# Antibody Fv design against the exodeoxyribonuclease V alpha subunit

Target, exodeoxyribonuclease V alpha subunit from Pseudomonadota (possibly a single domain): MKTSSNLPHNTDHPQEKLQGSVERVTFHSESSGFCVLRVKVKGQRELITVIGSAASATAGEYIDCLGFWVNDRQHGQQFKTVSIKIVPPTTAKAV

Starting Fv: VH: QVQLQESGPGLVEPSGTLSLTCAVSGGSMEPFDIFTWVRQTPGTGLEWIGEITDEGKTNYNPSLKSRVTISVDKSKNQFSLKLSSVIAADTAAYYCARFHSFYPDKGYWGQGTLVTVSS VL: DIQMTQSPSSLSASVGDRVSITCRASQNIIGNVNWYQQKPGKAPKLLINAALLLQSGVPSRVSGSGSGTDFTLTISSLQSEDFATYYCQQDYSNPVTFGQGTKVEIK

In silico complex, binder last:
Amino acid sequence: MKTSSNLPHNTDHPQEKLQGSVERVTFHSESSGFCVLRVKVKGQRELITVIGSAASATAGEYIDCLGFWVNDRQHGQQFKTVSIKIVPPTTAKAV
Amino acid sequence: QVQLQESGPGLVEPSGTLSLTCAVSGGSMEPFDIFTWVRQTPGTGLEWIGEITDEGKTNYNPSLKSRVTISVDKSKNQFSLKLSSVIAADTAAYYCARFHSFYPDKGYWGQGTLVTVSS
Amino acid sequence: DIQMTQSPSSLSASVGDRVSITCRASQNIIGNVNWYQQKPGKAPKLLINAALLLQSGVPSRVSGSGSGTDFTLTISSLQSEDFATYYCQQDYSNPVTFGQGTKVEIK
């Protein structure tokens, strides 16, 4: 795994992991892959808005994300991803 | 590829209305677009004037809010700025820009146009 | 309004040098910082979004770091085309605000 220590060594903006099941696909552009997902995360009472890019996005899928938190001036706090791994429902249950 | 071009009068009389149009070419207006006006002077640097979303919601810099109107015309693929009651301090380079609401797409900027407020 | 304070206001460096520009927000803005490069007579060009995300076509020698209130733009090996003025910008809350700029001059 490429570690955050290989980016500028003095960075204090580490990427975070976020995992959960997609409760709802608010938006998905098939042409660009841009998506807005509402994700159910274990230990969180509220759904988390996840912004990213994926070739397909389907409610019920399990995702594993790397990214960070940002605020959208109109829609509030969101998790912006640098990567999304979408696990098929059968594979997600096996984990 | 998307290109933006500002147009409008380069000279405006004090107390008049500064009026600019930004023409968008090379792509249509899409969901989550944010259409933005920014101005710049050596003395004040870069100043965000305001924005309008693809759904028509506006957000204006409070310092200018009473004098600013930003609008969009999707049929012409254009958006505009009107700044009323102009004064000498409104002399600046004016830029239009197009951003994505949620995720950084490549920001598209116009080349800028100088507007001078002079009697 | 959130104030963005850049440091230094200007710097001189040679090709190959490592340079860093800092930006401090007047309140916690998480990672809501963008970095722009502007050359004379041109519009600003976005380099870094959300403190960290390098834009397409921006050389890998350019990087961003930080969160909360303190942010840094770094150019690891300065090239002649990096002569420009650099601005940080917050988009955490309205109004969107910019730092005052840092002029990078090549010796």

The site lies mostly on target strands, which present F27, F34, V36, I51, the stretch from F68 to D72, and K80. Loops add H13, R73 and Q74. Binder residues carry H: or L: for heavy or light chain, and target residues have no prefix. Numbering is sequential along each chain.

All structures and binding outcomes here come from computation, not from lab measurement. Each candidate is built on and compared with the current lead, initially the starting Fv.

## CDR-H1 and CDR-H2

The first candidate changes F to L at position H:32, in CDR-H1, and predicted binding is essentially unchanged. H:F32 rests against F27 and F34, whereas the smaller leucine finds no lasting contact. This aromatic packing appears dispensable, but the lead stays as it is.

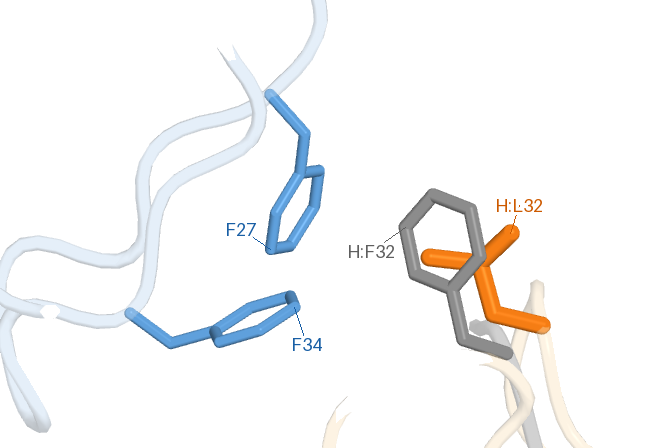
F to L at H:32 beside F27 and F34, with the old side chain gray, the new one orange and target residues blue. In every panel, a dashed line is a polar contact in that particular model; the discussion ignores those that don't recur across predictions.

Combining F to V at position H:32 with E to T at position H:51, in CDR-H2, is predicted to weaken binding greatly. No reliable bound arrangement emerges. H:E51 forms a salt bridge with R73 that neutral threonine cannot make. That loss is the likelier cause, since leucine is tolerated at H:32, though valine may contribute.

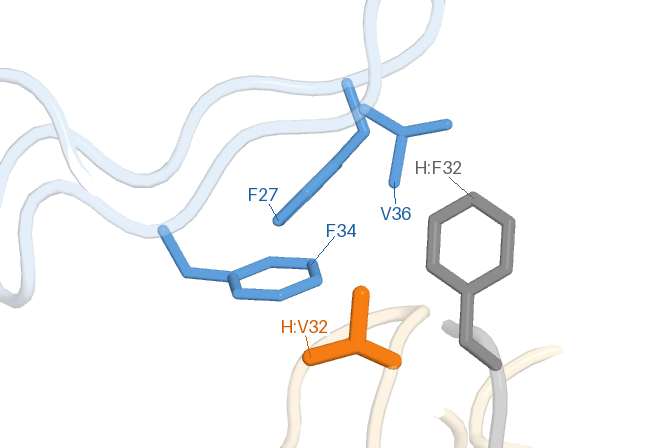
F to V at H:32, with F27, F34 and V36.

## CDR-L1, CDR-L2 and CDR-H3

A candidate with I to V at position L:30 and N to R at position L:32, both in CDR-L1, is predicted to bind far worse. Its placement on the target is uncertain. In the lead, L:I30 lies against W69, V70 and N71, and L:N32 hydrogen-bonds to the N71 backbone. Valine offers less surface and arginine may be too long, but their effects cannot be separated.

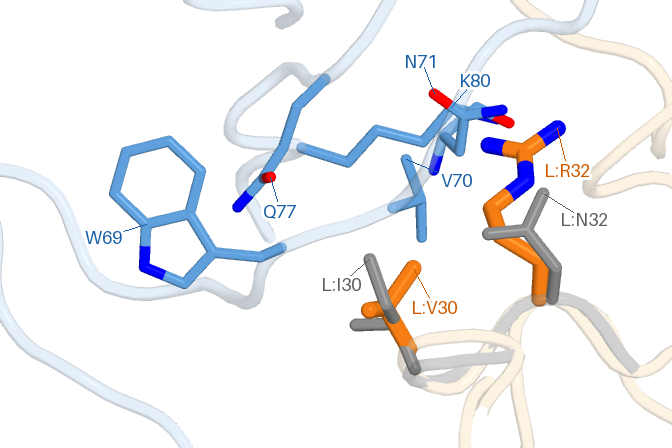
I to V at L:30 and N to R at L:32, overlaid on the lead's pose near W69, V70 and N71.

With Y to E at position H:103 in CDR-H3 and L to Y at position L:52 in CDR-L2, predicted binding stays about level. Glutamate keeps the tyrosine's contact with F34 but not with I51 or K80, while L:Y52 meets H13 and F68 as leucine does. Backbone hydrogen bonds from H:F102 to K80 and from L:D91 to R73 also disappear, at no evident net cost. Neither change is kept.

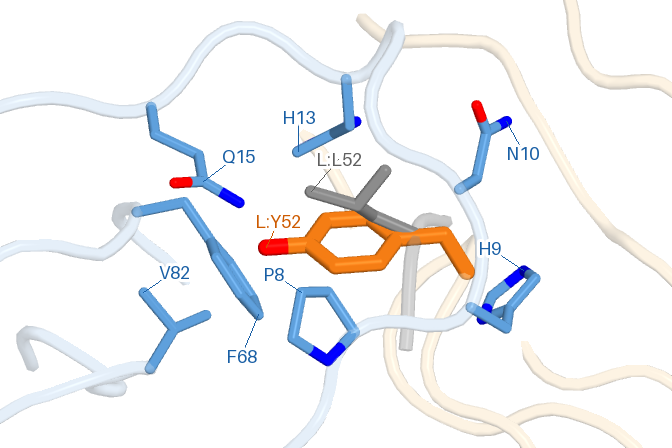
L to Y at L:52, with H13, Q15 and F68.

Changing N to D at position H:59 in CDR-H2 along with Y to D at position H:103 also leaves predicted binding much the same. Neither residue at H:59 engages the target steadily, and H:D103 touches only F34. H:H100 loses F34, and H:F102 loses D72 and its bond to K80. The tyrosine's broader packing again seems nonessential, and the lead is retained.

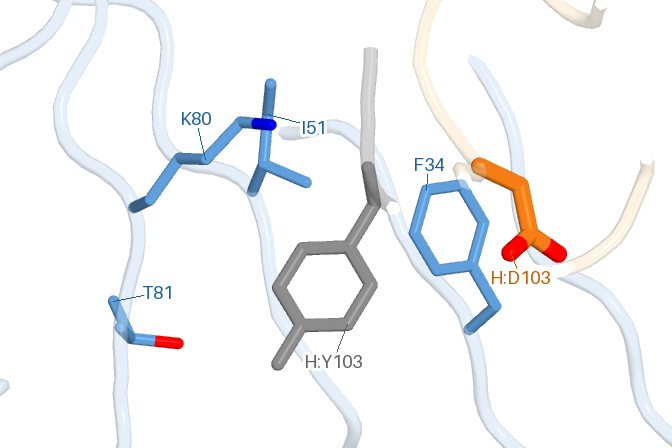
Y to D at H:103, with F34, I51 and K80.

## Around N71 and R73

Y to W at position L:92, in CDR-L3, is predicted to impair binding severely. L:Y92 sits against N71 and hydrogen-bonds to it through the backbone, while the variant has no dependable pose. The larger indole may fit poorly here.

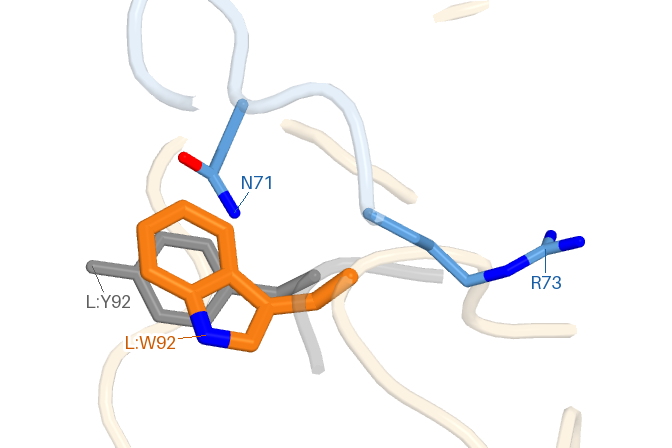
Y to W at L:92, with N71 and R73.

The next candidate, E to D at position H:51 plus D to L at position L:91 in CDR-L3, underperforms heavily in silico. The model cannot place it with confidence. Both original residues engage R73, H:E51 by its salt bridge and L:D91 by a backbone hydrogen bond. Shortening one acid and removing the other plausibly leaves the arginine poorly accommodated, though either change could dominate.

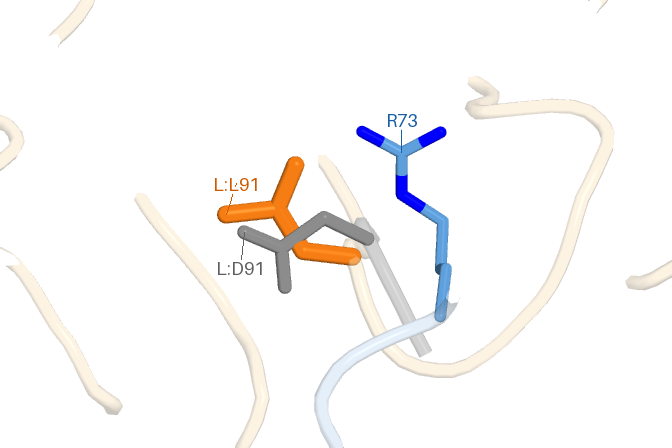
D to L at L:91, overlaid on the lead's pose beside R73.

Predicted binding is about the same after S to Q at position L:93, in CDR-L3. Both side chains only graze R73, so the longer amide apparently adds nothing. Serine stays.

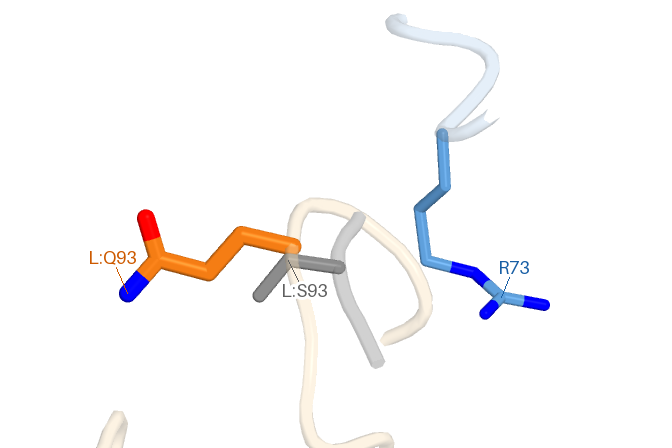
S to Q at L:93, with R73.

N to D at position L:32 is predicted to weaken binding sharply. The lead's asparagine contacts V70 and N71, but the variant yields no trustworthy complex. Aspartate has nearly the same shape, yet is charged and lacks the amide's hydrogen-bond donor. This suggests that the bond to the N71 backbone matters.

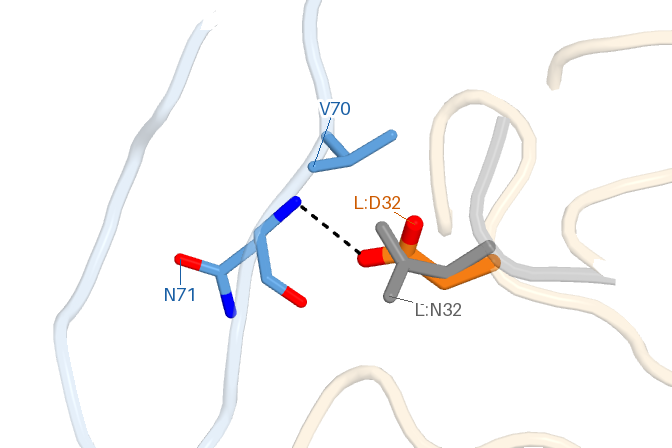
N to D at L:32, with V70 and N71.

## The F68 and F34 surfaces

G to Y at position L:31 in CDR-L1, together with Q to L at position L:55 in CDR-L2, is predicted to improve binding. Glycine only brushes H13, W69 and V70, whereas tyrosine packs against F68. Position L:55 has no stable contact before or after, making the aromatic packing the likelier source of the gain, although neither change is tested alone.

The heavy chain's contacts also shift. H:F32 reaches T26 and H:E51 hydrogen-bonds to Q74, while H:F102 lets go of D72 and H:Y103 of I51. This candidate becomes the current lead, with both changes.

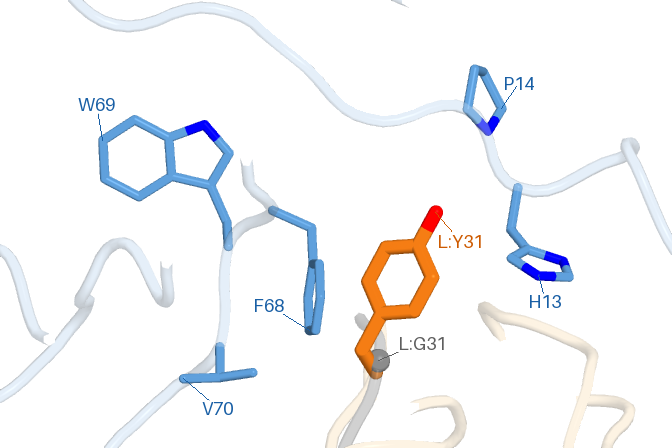
G to Y at L:31, with H13, F68, W69 and V70.

Pairing F to M at position H:102 in CDR-H3 with N to H at position L:32 greatly reduces predicted binding. No convincing pose is found. H:F102 covers V36, I51 and Q78, a largely hydrophobic patch that flexible methionine may fill less well. However, histidine also replaces the amide bonded to N71, which could be enough to explain the result.

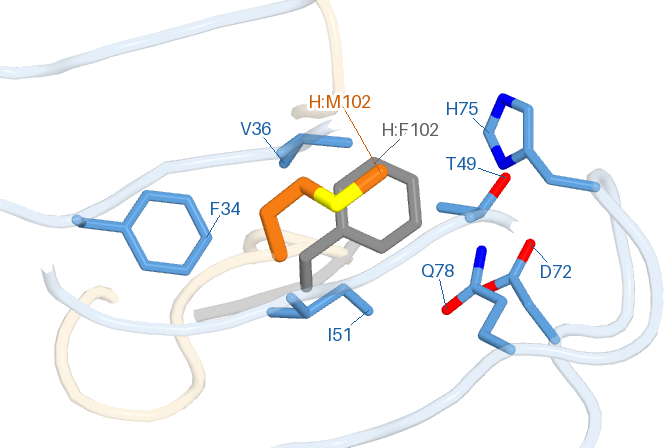
F to M at H:102, overlaid on the lead's pose near F34, V36, I51 and Q78.

Y to D at position H:103, this time alone, outperforms the current lead in silico. The tyrosine by now packs only against F34, as does aspartate, and the bond from H:E51 to Q74 is lost. These contacts do not explain the gain. The earlier neutral result involves a different background and a change at H:59, so the benefit may depend on context. H:D103 is carried forward into the new lead.

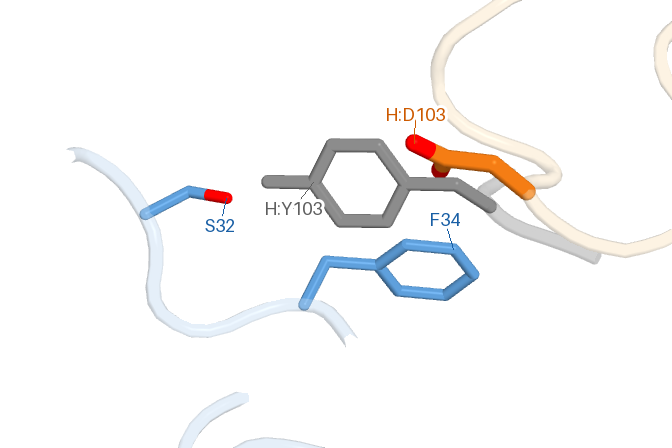
Y to D at H:103, with S32 and F34.

## CDR-L3 and CDR-L1

A candidate carrying Y to W at position L:92 and S to V at position L:93 is predicted to bind worse. Tryptophan preserves the packing and backbone bond with N71, and valine skims R73 as serine does, so the contacts reveal no cause. Tryptophan is the main suspect, given its earlier result alone.

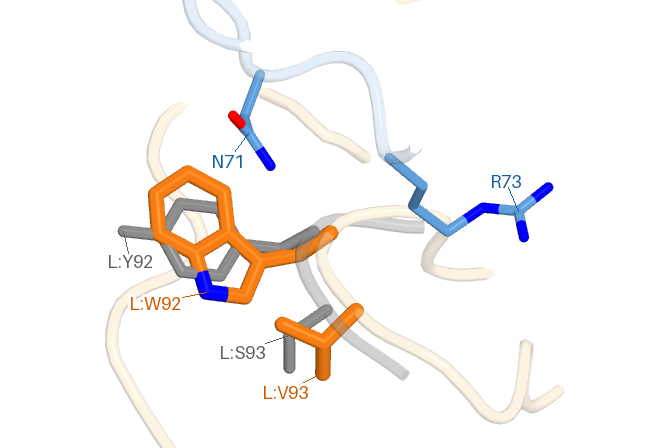
Y to W at L:92 and S to V at L:93, with N71 and R73.

Predicted binding falls steeply with N to Y at position L:32 and S to L at position L:93. The pose becomes unreliable. Since L:S93 hardly meets the target, the more probable cause is replacing the compact amide bonded to N71 with a bulky ring.

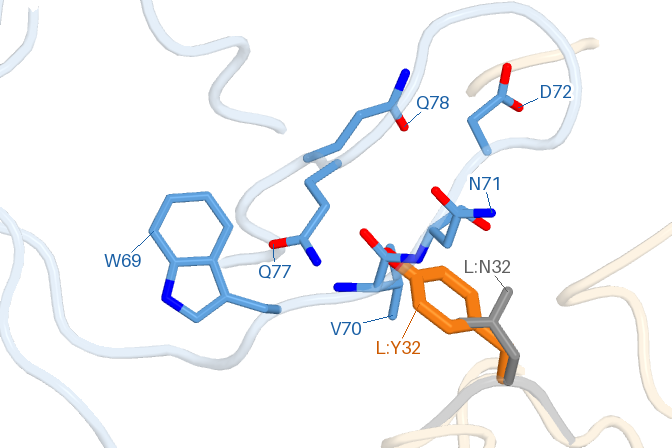
N to Y at L:32, overlaid on the lead's pose near V70, N71 and D72.

Y to D at position L:31 is predicted to weaken binding. Aspartate still touches F68 and adds packing and a hydrogen bond with H13. Even so, a small charged group seems a poorer partner for F68 than an aromatic ring, and tyrosine stays.

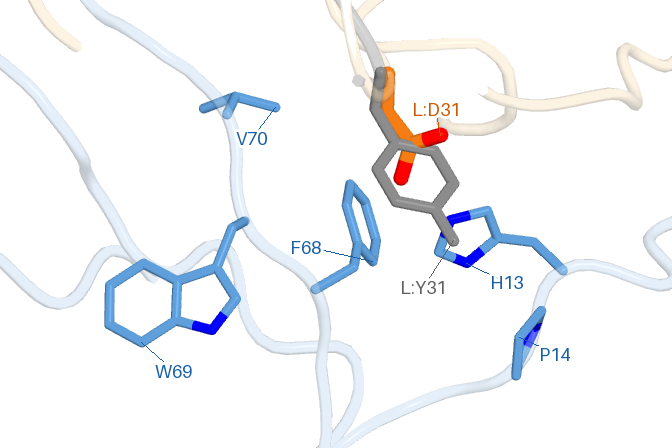
Y to D at L:31, with H13, P14 and F68.

## The resulting design

Best design overall: VH: QVQLQESGPGLVEPSGTLSLTCAVSGGSMEPFDIFTWVRQTPGTGLEWIGEITDEGKTNYNPSLKSRVTISVDKSKNQFSLKLSSVIAADTAAYYCARFHSFDPDKGYWGQGTLVTVSS VL: DIQMTQSPSSLSASVGDRVSITCRASQNIIYNVNWYQQKPGKAPKLLINAALLLLSGVPSRVSGSGSGTDFTLTISSLQSEDFATYYCQQDYSNPVTFGQGTKVEIK

It carries G to Y at position L:31, Q to L at position L:55 and Y to D at position H:103. It is predicted to bind far better than the starting Fv, with moderate confidence in the modelled interface.

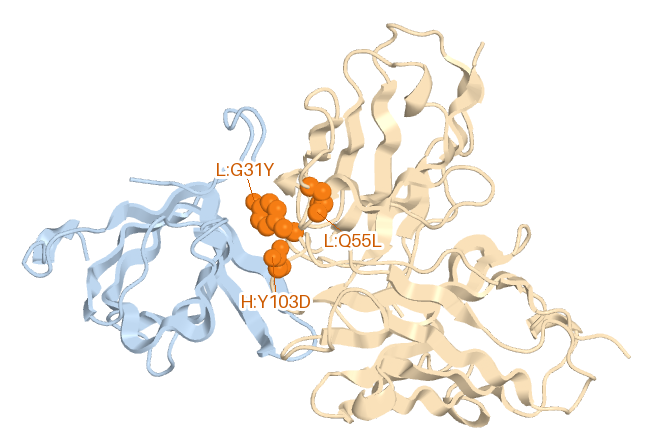
The whole final complex, with the target pale blue, the binder pale orange and side chains that differ from the start as orange spheres.

## What the target wants

The predictions favor a hydrophobic surface against F68, with tyrosine at L:31 alongside L:A50, L:L52 and L:L53. At N71 they favor asparagine at L:32, bonded to the target backbone, and tyrosine at L:92.

R73 is met by H:E51, L:N94 and L:V96, and H:F102 covers F34, V36, I51 and Q78. Keeping H:E51, L:D91 and H:F102 looks prudent, though each is changed only in combination. Aspartate is preferred at H:103 in the final background, while H:32 tolerates leucine and L:93 glutamine in the starting one.

The predictions argue against replacing L:N32, even with similarly shaped aspartate, and against tryptophan at L:92, aspartate at L:31 and weakening the acidic partners of R73.